The target is the addiction module toxin RelE from Bacteroidota: MSFSISTLPLFDKQAKRLAKKYPSIKNDLAELIEKLADEPEQGTALGNGFYKIRLAIASKGKGKSGGARVITYVKVAHNNVYLTSIFDKSEKSTITDKELEQIFKLVP

The starting binder is an antibody Fv: VH: QVQLVQSGAEVKKPGASVKVSCKAFGYKFTHFQLHWVRQAPGQGLEWVGWISPYNGLTNYAQKFQGRVTMTRDTSISTAYMELSRLRSDDTAVYYCARLKTFFSDDDDEDYWGQGTMVTVSS VL: DIQMTQSPSSVSASVGDRVTIACRASQSISNWLNWYQQRPGKAPQLLIYAASNLQSGVPSRFSGSGSGTDFTLTINSLQPEDFATYYCQQTKKTPYTFGGGTKLEIK

A model of the two together, with the target as the first chain:
Amino acid sequence: MSFSISTLPLFDKQAKRLAKKYPSIKNDLAELIEKLADEPEQGTALGNGFYKIRLAIASKGKGKSGGARVITYVKVAHNNVYLTSIFDKSEKSTITDKELEQIFKLVP
Amino acid sequence: QVQLVQSGAEVKKPGASVKVSCKAFGYKFTHFQLHWVRQAPGQGLEWVGWISPYNGLTNYAQKFQGRVTMTRDTSISTAYMELSRLRSDDTAVYYCARLKTFFSDDDDEDYWGQGTMVTVSS
Amino acid sequence: DIQMTQSPSSVSASVGDRVTIACRASQSISNWLNWYQQRPGKAPQLLIYAASNLQSGVPSRFSGSGSGTDFTLTINSLQPEDFATYYCQQTKKTPYTFGGGTKLEIK
Repeated sequence: MSFSISTLPLFDKQAKRLAKKYPSIKNDLAELIEKLADEPEQGTALGNGFYKIRLAIASKGKGKSGGARVITYVKVAHNNVYLTSIFDKSEKSTITDKELEQIFKLVP
Repeated sequence: QVQLVQSGAEVKKPGASVKVSCKAFGYKFTHFQLHWVRQAPGQGLEWVGWISPYNGLTNYAQKFQGRVTMTRDTSISTAYMELSRLRSDDTAVYYCARLKTFFSDDDDEDYWGQGTMVTVSS
Repeated sequence: DIQMTQSPSSVSASVGDRVTIACRASQSISNWLNWYQQRPGKAPQLLIYAASNLQSGVPSRFSGSGSGTDFTLTINSLQPEDFATYYCQQTKKTPYTFGGGTKLEIK
């Protein structure tokens, strides 16, 4: 089964900012998007359809980098995955339940 | 401390079914997929499938499709793998595991159960 | 399914030796490859994830390299505890297939 991948405006803005800092971000995201279309439930389940996914950033360096985190929302009934947020682990360590509640309000 | 504890060894006749349990400790059971991997005596590792304890979704290797059923009971943090229409070549140690995948957090570790020997003999 | 071919199937070596184990995928898996160590009678244990990242607690004498279809596990200066069987596993596409294993034996 193939899932459709959509983004929120919040994600788009955050990804654009990270792409300026890390030129590889578009390619890194392309690999994630391909995987999500086939297996939508990647990463750690956060509850209520949300997942937190580690995204390795090729242009950030080798070894144990923090990379980025992508927050997804999986609408299984509609075969949709929303990329809702992305952040650099070095700038933001985690996402809170309150933040997820705010993001949920933005999902169509 | 994360731990996966499996049910005890089973001896079965061809044509029977077996159900192996895997109880999780020390982490939020619903937050991570559980994988089942088997190893026939003296042989290599073979991936059977995974279950998402969050919603019960499964993915099985095609070789096992139609004979394997993976389930879970979130109230007791326990996953199950049932294999039906057993054959002698199903004799193996069956592991449950919380595996690190490409998108797993760097701080995540793999955790394996102790294994459950299933012997299928006439 | 993506087939994973390991070579050699076994190797005999002495403490202090350098050993290289190869793993080849039947199609590109980028760097979506794990290496495991399995001691006799024990469950496998993760050594390397994403082809080259050392798992926490794994000695630095272990290293992984490669991308695409060709991957290598290298063990520098073998120790007695390193005599075990080693497996690669691709994590790109289900079924998440393992290589056939490489048994490392003491000479």

Numbering runs sequentially along each chain. Binder residues are marked heavy or light, and all others belong to the target. Every structure and change in binding described here is computed, not measured.

The site spans a helix bearing Glu31, Leu32, Glu34 and Lys35, an acidic loop with Glu39 and Glu41, and strands carrying Thr44, Ala45, Ile53 and the basic Lys52, Arg54 and Arg69. The starting binder is the first lead.

## Round 1

Problem: With light Lys93Glu, is the binder predicted to hold the target more firmly?

Solution: No, far less firmly. Light Lys93, in CDR-L3, only grazes Lys35, and the variant cannot be placed reliably. So faint a contact does not explain the loss, though nearby target glutamates may repel the new acid.

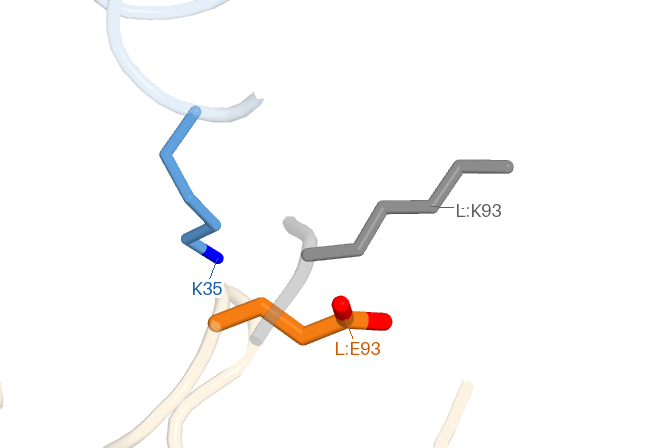
Light Lys93Glu near Lys35, with the old side chain gray, the new one orange and the target blue. Throughout, dashed lines are the polar contacts of just the one model drawn; some don't hold up in repeat predictions, and the text doesn't count them.

## Round 2

Problem: Would heavy His31Lys + heavy Phe103Tyr be a gain or a loss for binding?

Solution: A predicted gain, making this the current lead. In CDR-H1, heavy Lys31 keeps the backbone pairing with Ala45 but trades histidine's other contacts there for packing against Thr44. In CDR-H3, heavy Tyr103 still nestles against Leu32, Lys35, Gln42 and Ile53, and its hydroxyl adds a hydrogen bond to the Leu32 backbone. Elsewhere, heavy Ser52 now bonds to Glu41, and the light Thr91 backbone to Lys35. Neither swap can be credited alone.

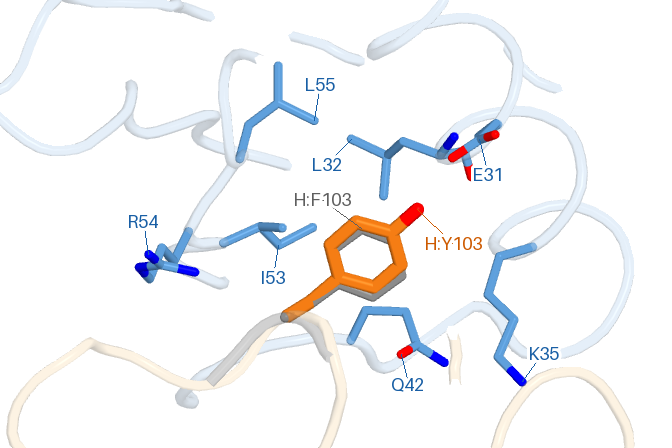
Heavy Phe103Tyr among Leu32, Lys35, Gln42, Ile53 and Arg54.

## Round 3

Problem: Say what heavy Tyr54His + heavy Asp105His + light Ser30His does to the interaction.

Solution: It greatly loosens the modelled interaction, leaving no dependable pose. In the current lead, heavy Tyr54 lies along the Gly47 to Gly49 turn, heavy Asp105 forms salt bridges with Lys52 and Arg69, and light Ser30 bonds to Glu31. Removing the acid is plausibly costly, but any of the swaps could contribute.

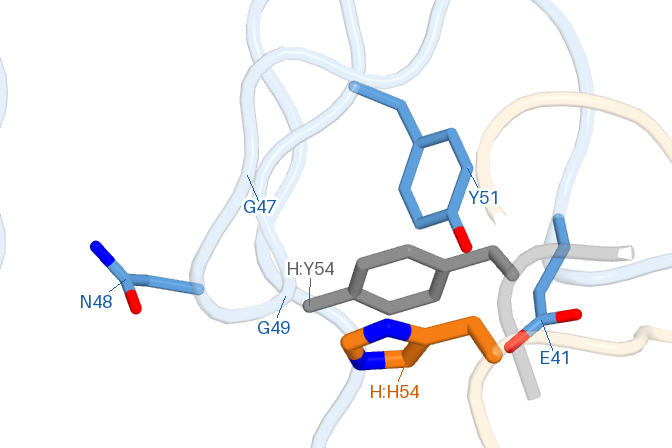
Heavy Tyr54His beside Gly47, Asn48 and Gly49.

## Round 4

Problem: Would heavy Tyr103Lys + light Ser30Tyr give a firmer hold?

Solution: No, a weaker one is predicted, with an uncertain pose. Lysine probably fits poorly where the heavy Tyr103 ring meets hydrophobic Leu32 and Ile53. Replacing light Ser30 may also disturb its bond to Glu31.

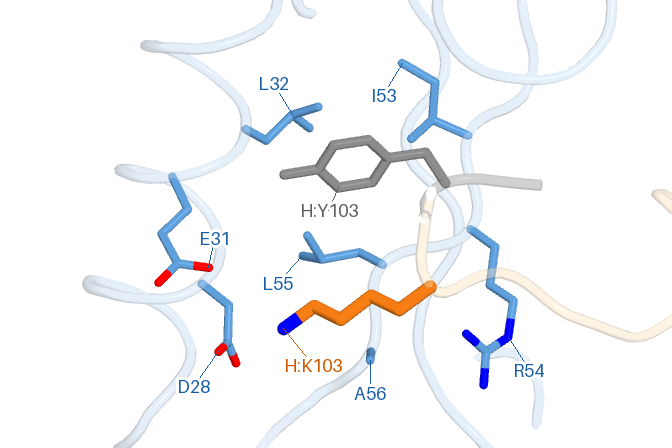
Heavy Tyr103Lys overlaid on the earlier pose, near Leu32, Ile53 and Arg54.

## Round 5

Problem: Is heavy Asn55Lys + heavy Asn59Lys + heavy Ser104Trp a gain or a loss?

Solution: A large computed loss, with no trustworthy placement. In the current lead, heavy Asn55 bonds to Glu41, while heavy Asn59 and heavy Ser104 merely brush Glu39 and Arg54, respectively. A broken hydrogen bond or the tryptophan's bulk could be responsible.

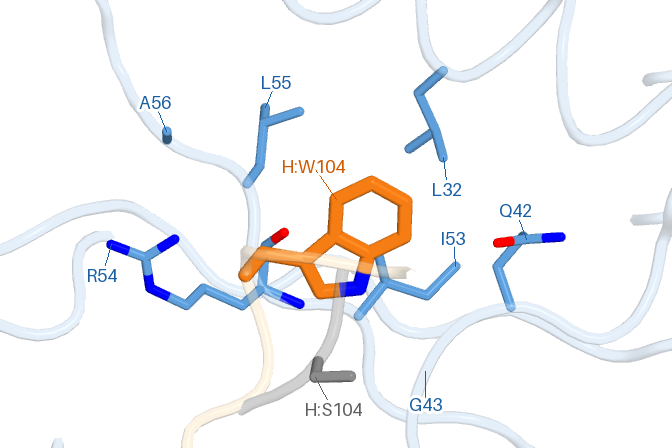
Heavy Ser104Trp overlaid on the earlier pose, near Gln42, Ile53 and Arg54.

## Round 6

Problem: Say how heavy Thr30Ser + heavy Asp106Glu + heavy Asp108Trp affects the interaction.

Solution: It is predicted to loosen it sharply, and no clear pose emerges. Heavy Thr30 and heavy Asp108 scarcely reach the target, whereas heavy Asp106 forms a salt bridge with Arg54. Glutamate keeps that charge, so its extra length or the accompanying swaps may be at fault.

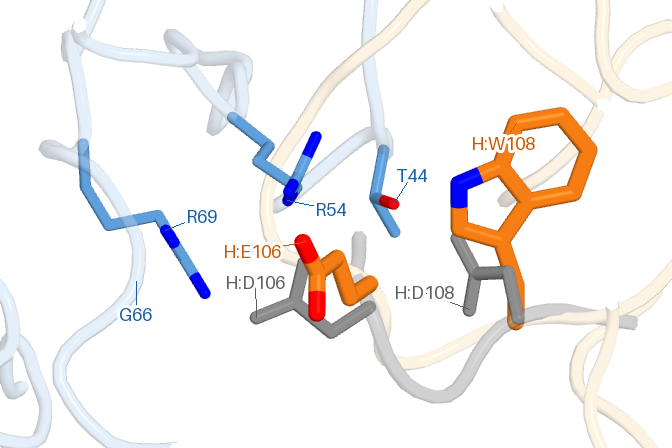
Heavy Asp106Glu + heavy Asp108Trp overlaid on the earlier pose, near Thr44, Arg54 and Arg69.

## Round 7

Problem: Does light Ser30Arg make the binder hold on more firmly?

Solution: No, the predicted hold is about the same, and the swap is not kept. In CDR-L1, serine's hydrogen bond to Glu31 becomes a salt bridge with added packing. The cost of immobilizing and desolvating arginine may cancel that benefit.

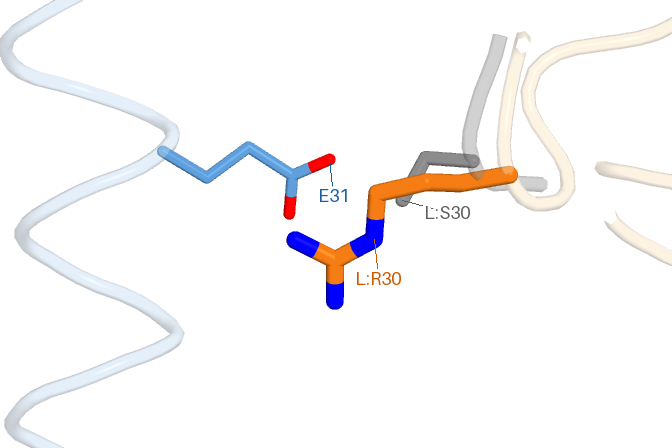
Light Ser30Arg beside Glu31.

## Round 8

Problem: Would heavy Lys31Leu + heavy Asp106Trp be a gain or a loss?

Solution: A large predicted loss, without a reliable pose. Heavy Lys31 pairs with Ala45 through its backbone, which leucine could also do. Tryptophan cannot replace the salt bridge from heavy Asp106 to Arg54, making it the likelier, though unproven, cause.

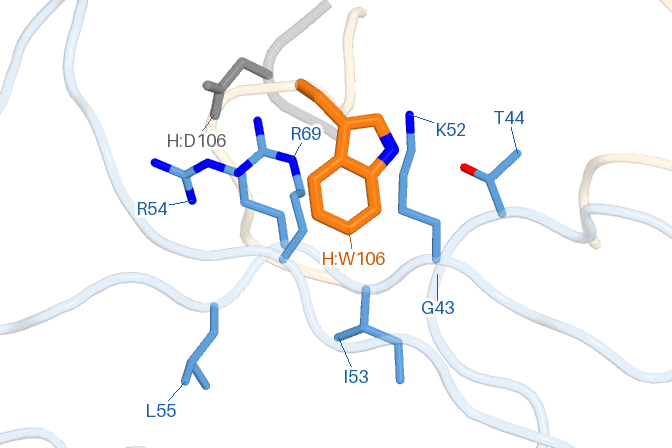
Heavy Asp106Trp overlaid on the earlier pose, near Lys52, Arg54 and Arg69.

## Round 9

Problem: Say what heavy Phe32Ser + light Ser30Trp does to binding.

Solution: Computed binding becomes much weaker, and the pose is unresolved. Serine removes the heavy Phe32 ring that rests on Thr44, while tryptophan puts bulk where light Ser30 bonds to Glu31. Either could matter.

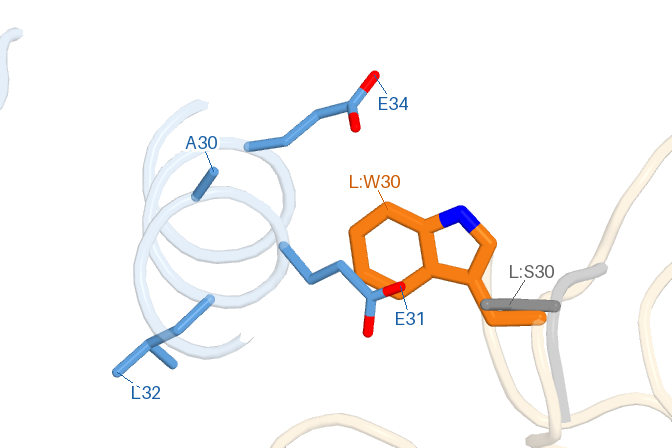
Light Ser30Trp overlaid on the earlier pose, near Glu31 and Glu34.

## Round 10

Problem: With heavy Phe102Lys, would the binder hold on more firmly?

Solution: Yes, far more firmly in the prediction, and this becomes the current lead. Heavy Phe102, in CDR-H3, hardly contacts Arg54, whereas the lysine forms a salt bridge with Glu31. Light Y96 also settles against Glu39. The gain likely comes from replacing an underused ring with a charge that complements the helix.

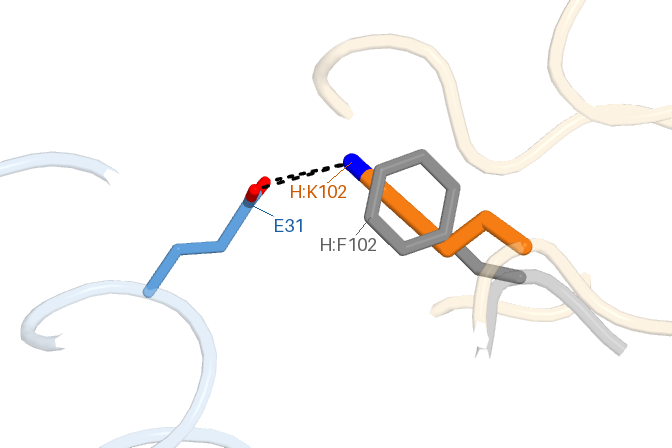
Heavy Phe102Lys beside Glu31.

## Round 11

Problem: Is heavy Asn55Lys alone a gain or a loss?

Solution: A large predicted loss. Heavy Asn55, in CDR-H2, hydrogen-bonds to Glu41, but lysine only skims Glu41 and Val76. An opposite charge apparently cannot substitute for a short, well-placed amide. This swap may also account for much of round 5.

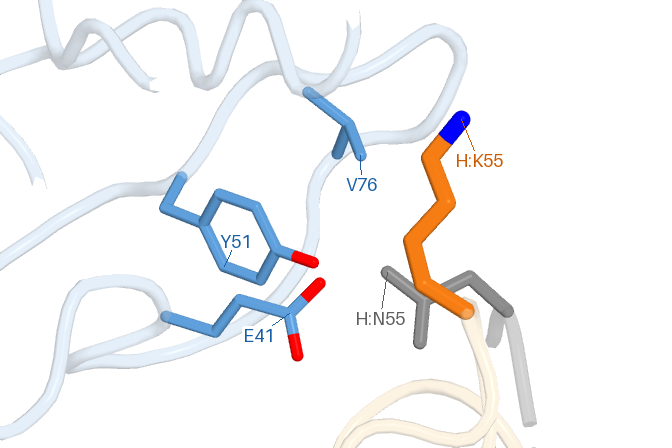
Heavy Asn55Lys near Glu41, Tyr51 and Val76.

## Round 12

Problem: Say what heavy Lys31Arg does to the interaction.

Solution: Nothing notable is predicted, so the current lead stays. Arginine preserves the backbone bond with Ala45 and adds packing against Thr44, while light Trp32 loses a hydrogen bond to Glu31. These changes may offset each other.

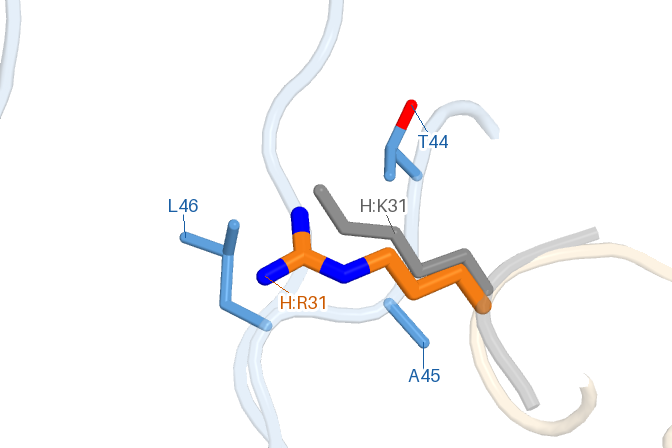
Heavy Lys31Arg beside Thr44, Ala45 and Leu46.

## Round 13

Problem: Would heavy Asp105Thr + heavy Asp106Ser + light Lys92Asp give a firmer hold?

Solution: No, the modelled hold is far weaker, and the pose changes. The salt bridges from the heavy aspartates to Lys52, Arg54 and Arg69 vanish, as does the light Lys92 backbone bond to Lys35. None of the replacements finds a lasting partner. The acids probably help anchor the binder, although their effect is not isolated.

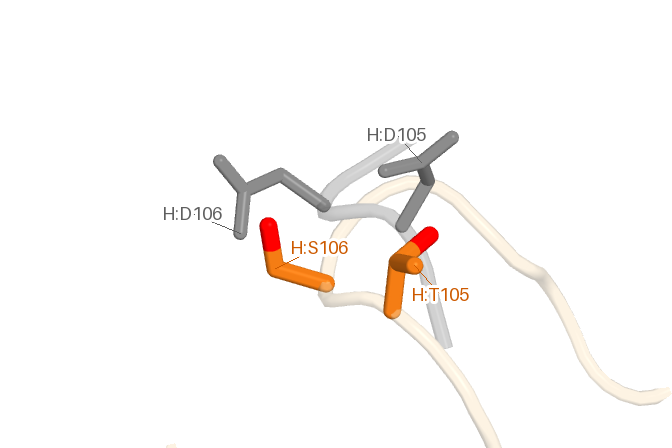
Heavy Asp105Thr + heavy Asp106Ser, with the old binder overlaid on the new pose and no target residue near enough to draw.

## Round 14

Problem: Would heavy Phe32Tyr be a gain or a loss?

Solution: Neither, by prediction, and the swap is not kept. Both rings lean on Thr44, suggesting that the hydroxyl adds little. Heavy Tyr54 loses its packing against Gly49 without evident cost.

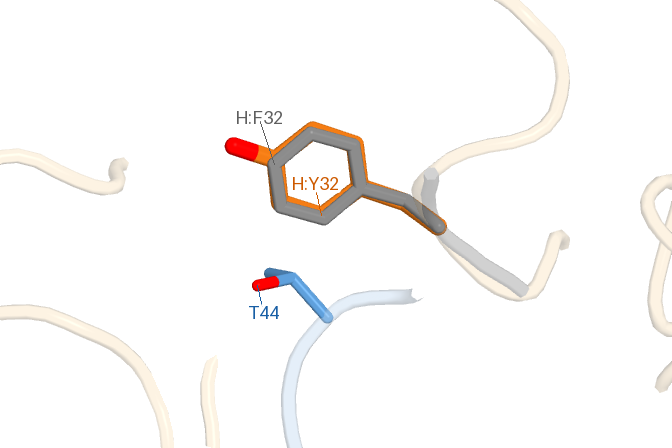
Heavy Phe32Tyr beside Thr44.

## Round 15

Problem: Say how light Trp32Asn affects the interaction.

Solution: It tightens the predicted interaction and gives the new current lead. Asparagine keeps the hydrogen bond to Glu31 but gives up packing against Lys35. Light Lys92 gains a salt bridge with Glu34, while heavy Tyr103 loses its Leu32 hydrogen bond and Gln42 contact. A smaller side chain may let the light chain sit better against the helix.

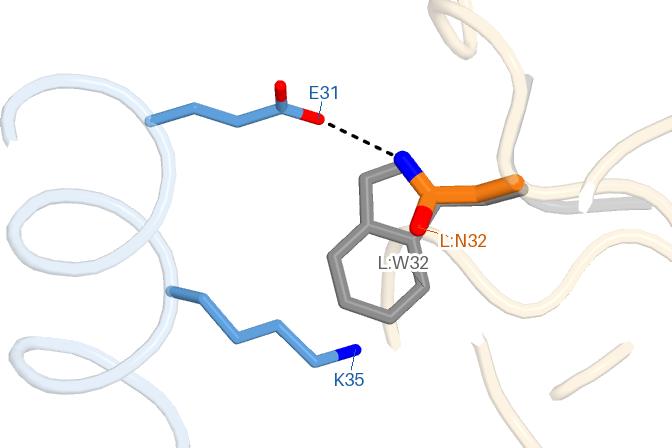
Light Trp32Asn near Glu31 and Lys35.

## Round 16

Problem: With heavy Lys31Arg + heavy Ser52Asn + heavy Leu57Arg, does the binder hold on more firmly?

Solution: Yes, a firmer hold is predicted, and this becomes the current lead. Heavy Asn52 keeps the bond to Glu41 and adds one to Tyr51. Where leucine scarcely reaches Glu41, heavy Arg57 forms a salt bridge with it and lies against Val76. Heavy Arg31 again meets Thr44, but its neutral result in round 12 suggests that the CDR-H2 pair matters more.

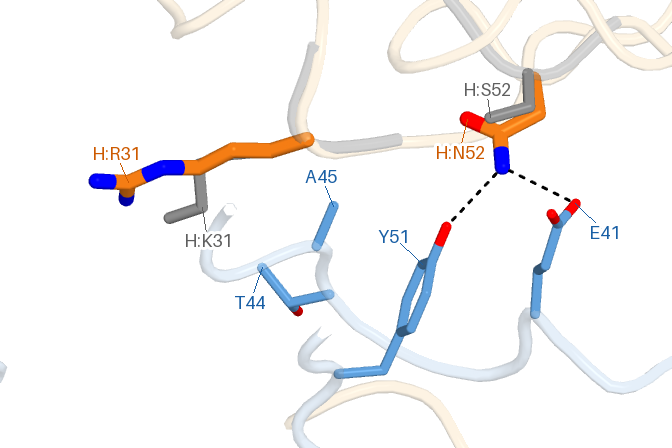
Heavy Lys31Arg + heavy Ser52Asn with Glu41, Thr44, Ala45 and Tyr51.

## Round 17

Problem: Is light Asn32Asp a gain or a loss?

Solution: Neither: predicted binding is about the same, and the current lead stays. The hydrogen bond to Glu31 gives way to neighboring negative charges. That ought to be unfavorable, so the contacts do not explain the tolerance.

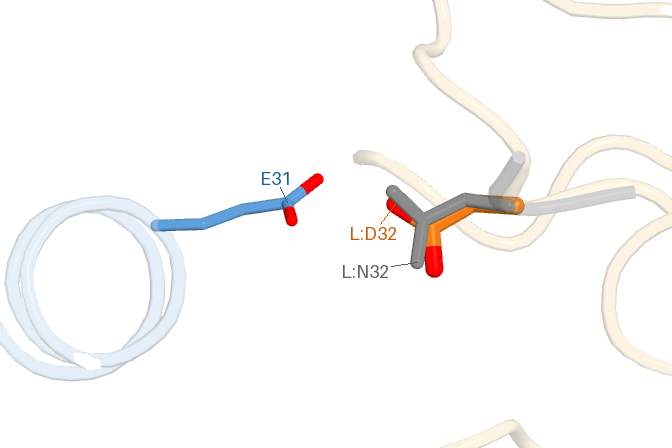
Light Asn32Asp beside Glu31.

## What the predictions favor

The best design comes from round 16 and is predicted to bind far better than the start, with a confidently modelled interface. It carries heavy His31Arg + heavy Ser52Asn + heavy Leu57Arg + heavy Phe102Lys + heavy Phe103Tyr + light Trp32Asn.

Its sequence is: VH: QVQLVQSGAEVKKPGASVKVSCKAFGYKFTRFQLHWVRQAPGQGLEWVGWINPYNGRTNYAQKFQGRVTMTRDTSISTAYMELSRLRSDDTAVYYCARLKTKYSDDDDEDYWGQGTMVTVSS VL: DIQMTQSPSSVSASVGDRVTIACRASQSISNNLNWYQQRPGKAPQLLIYAASNLQSGVPSRFSGSGSGTDFTLTINSLQPEDFATYYCQQTKKTPYTFGGGTKLEIK

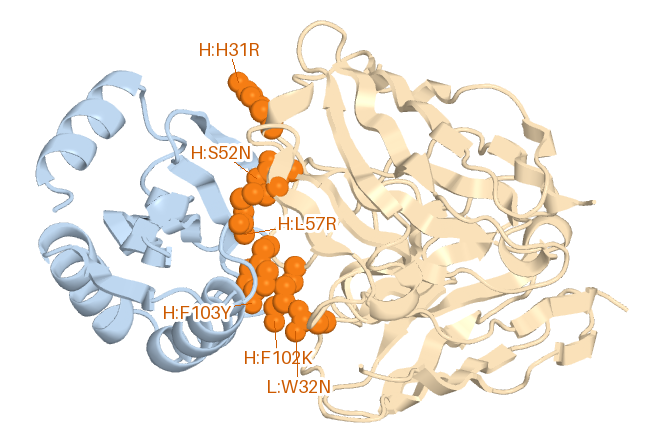
The final complex, with the target pale blue, the binder pale orange and side chains that differ from the start as orange spheres.

The predictions favor a CDR-H3 that matches each patch it crosses: lysine at heavy 102 for Glu31, an aromatic ring at heavy 103 for Leu32 and Ile53, and aspartates at heavy 105 and 106 for Lys52, Arg54 and Arg69. Around Glu41, they favor short amides at heavy 52 and 55 together with arginine at heavy 57. Heavy Trp50 and light Tyr96 supply hydrogen bonds to Glu39, and light Lys92 pairs with Glu34.

Other positions allow more choice. Heavy 31 accepts lysine or arginine, heavy 32 phenylalanine or tyrosine, and light 30 serine or arginine, while light 32 does best with a small polar side chain.

The clearest things to avoid are lysine at heavy 55 and glutamate at light 93, each of which alone sharply weakens predicted binding. Replacing the CDR-H3 aspartates or removing the ring at heavy 103 also looks risky, though that evidence comes only from combined swaps.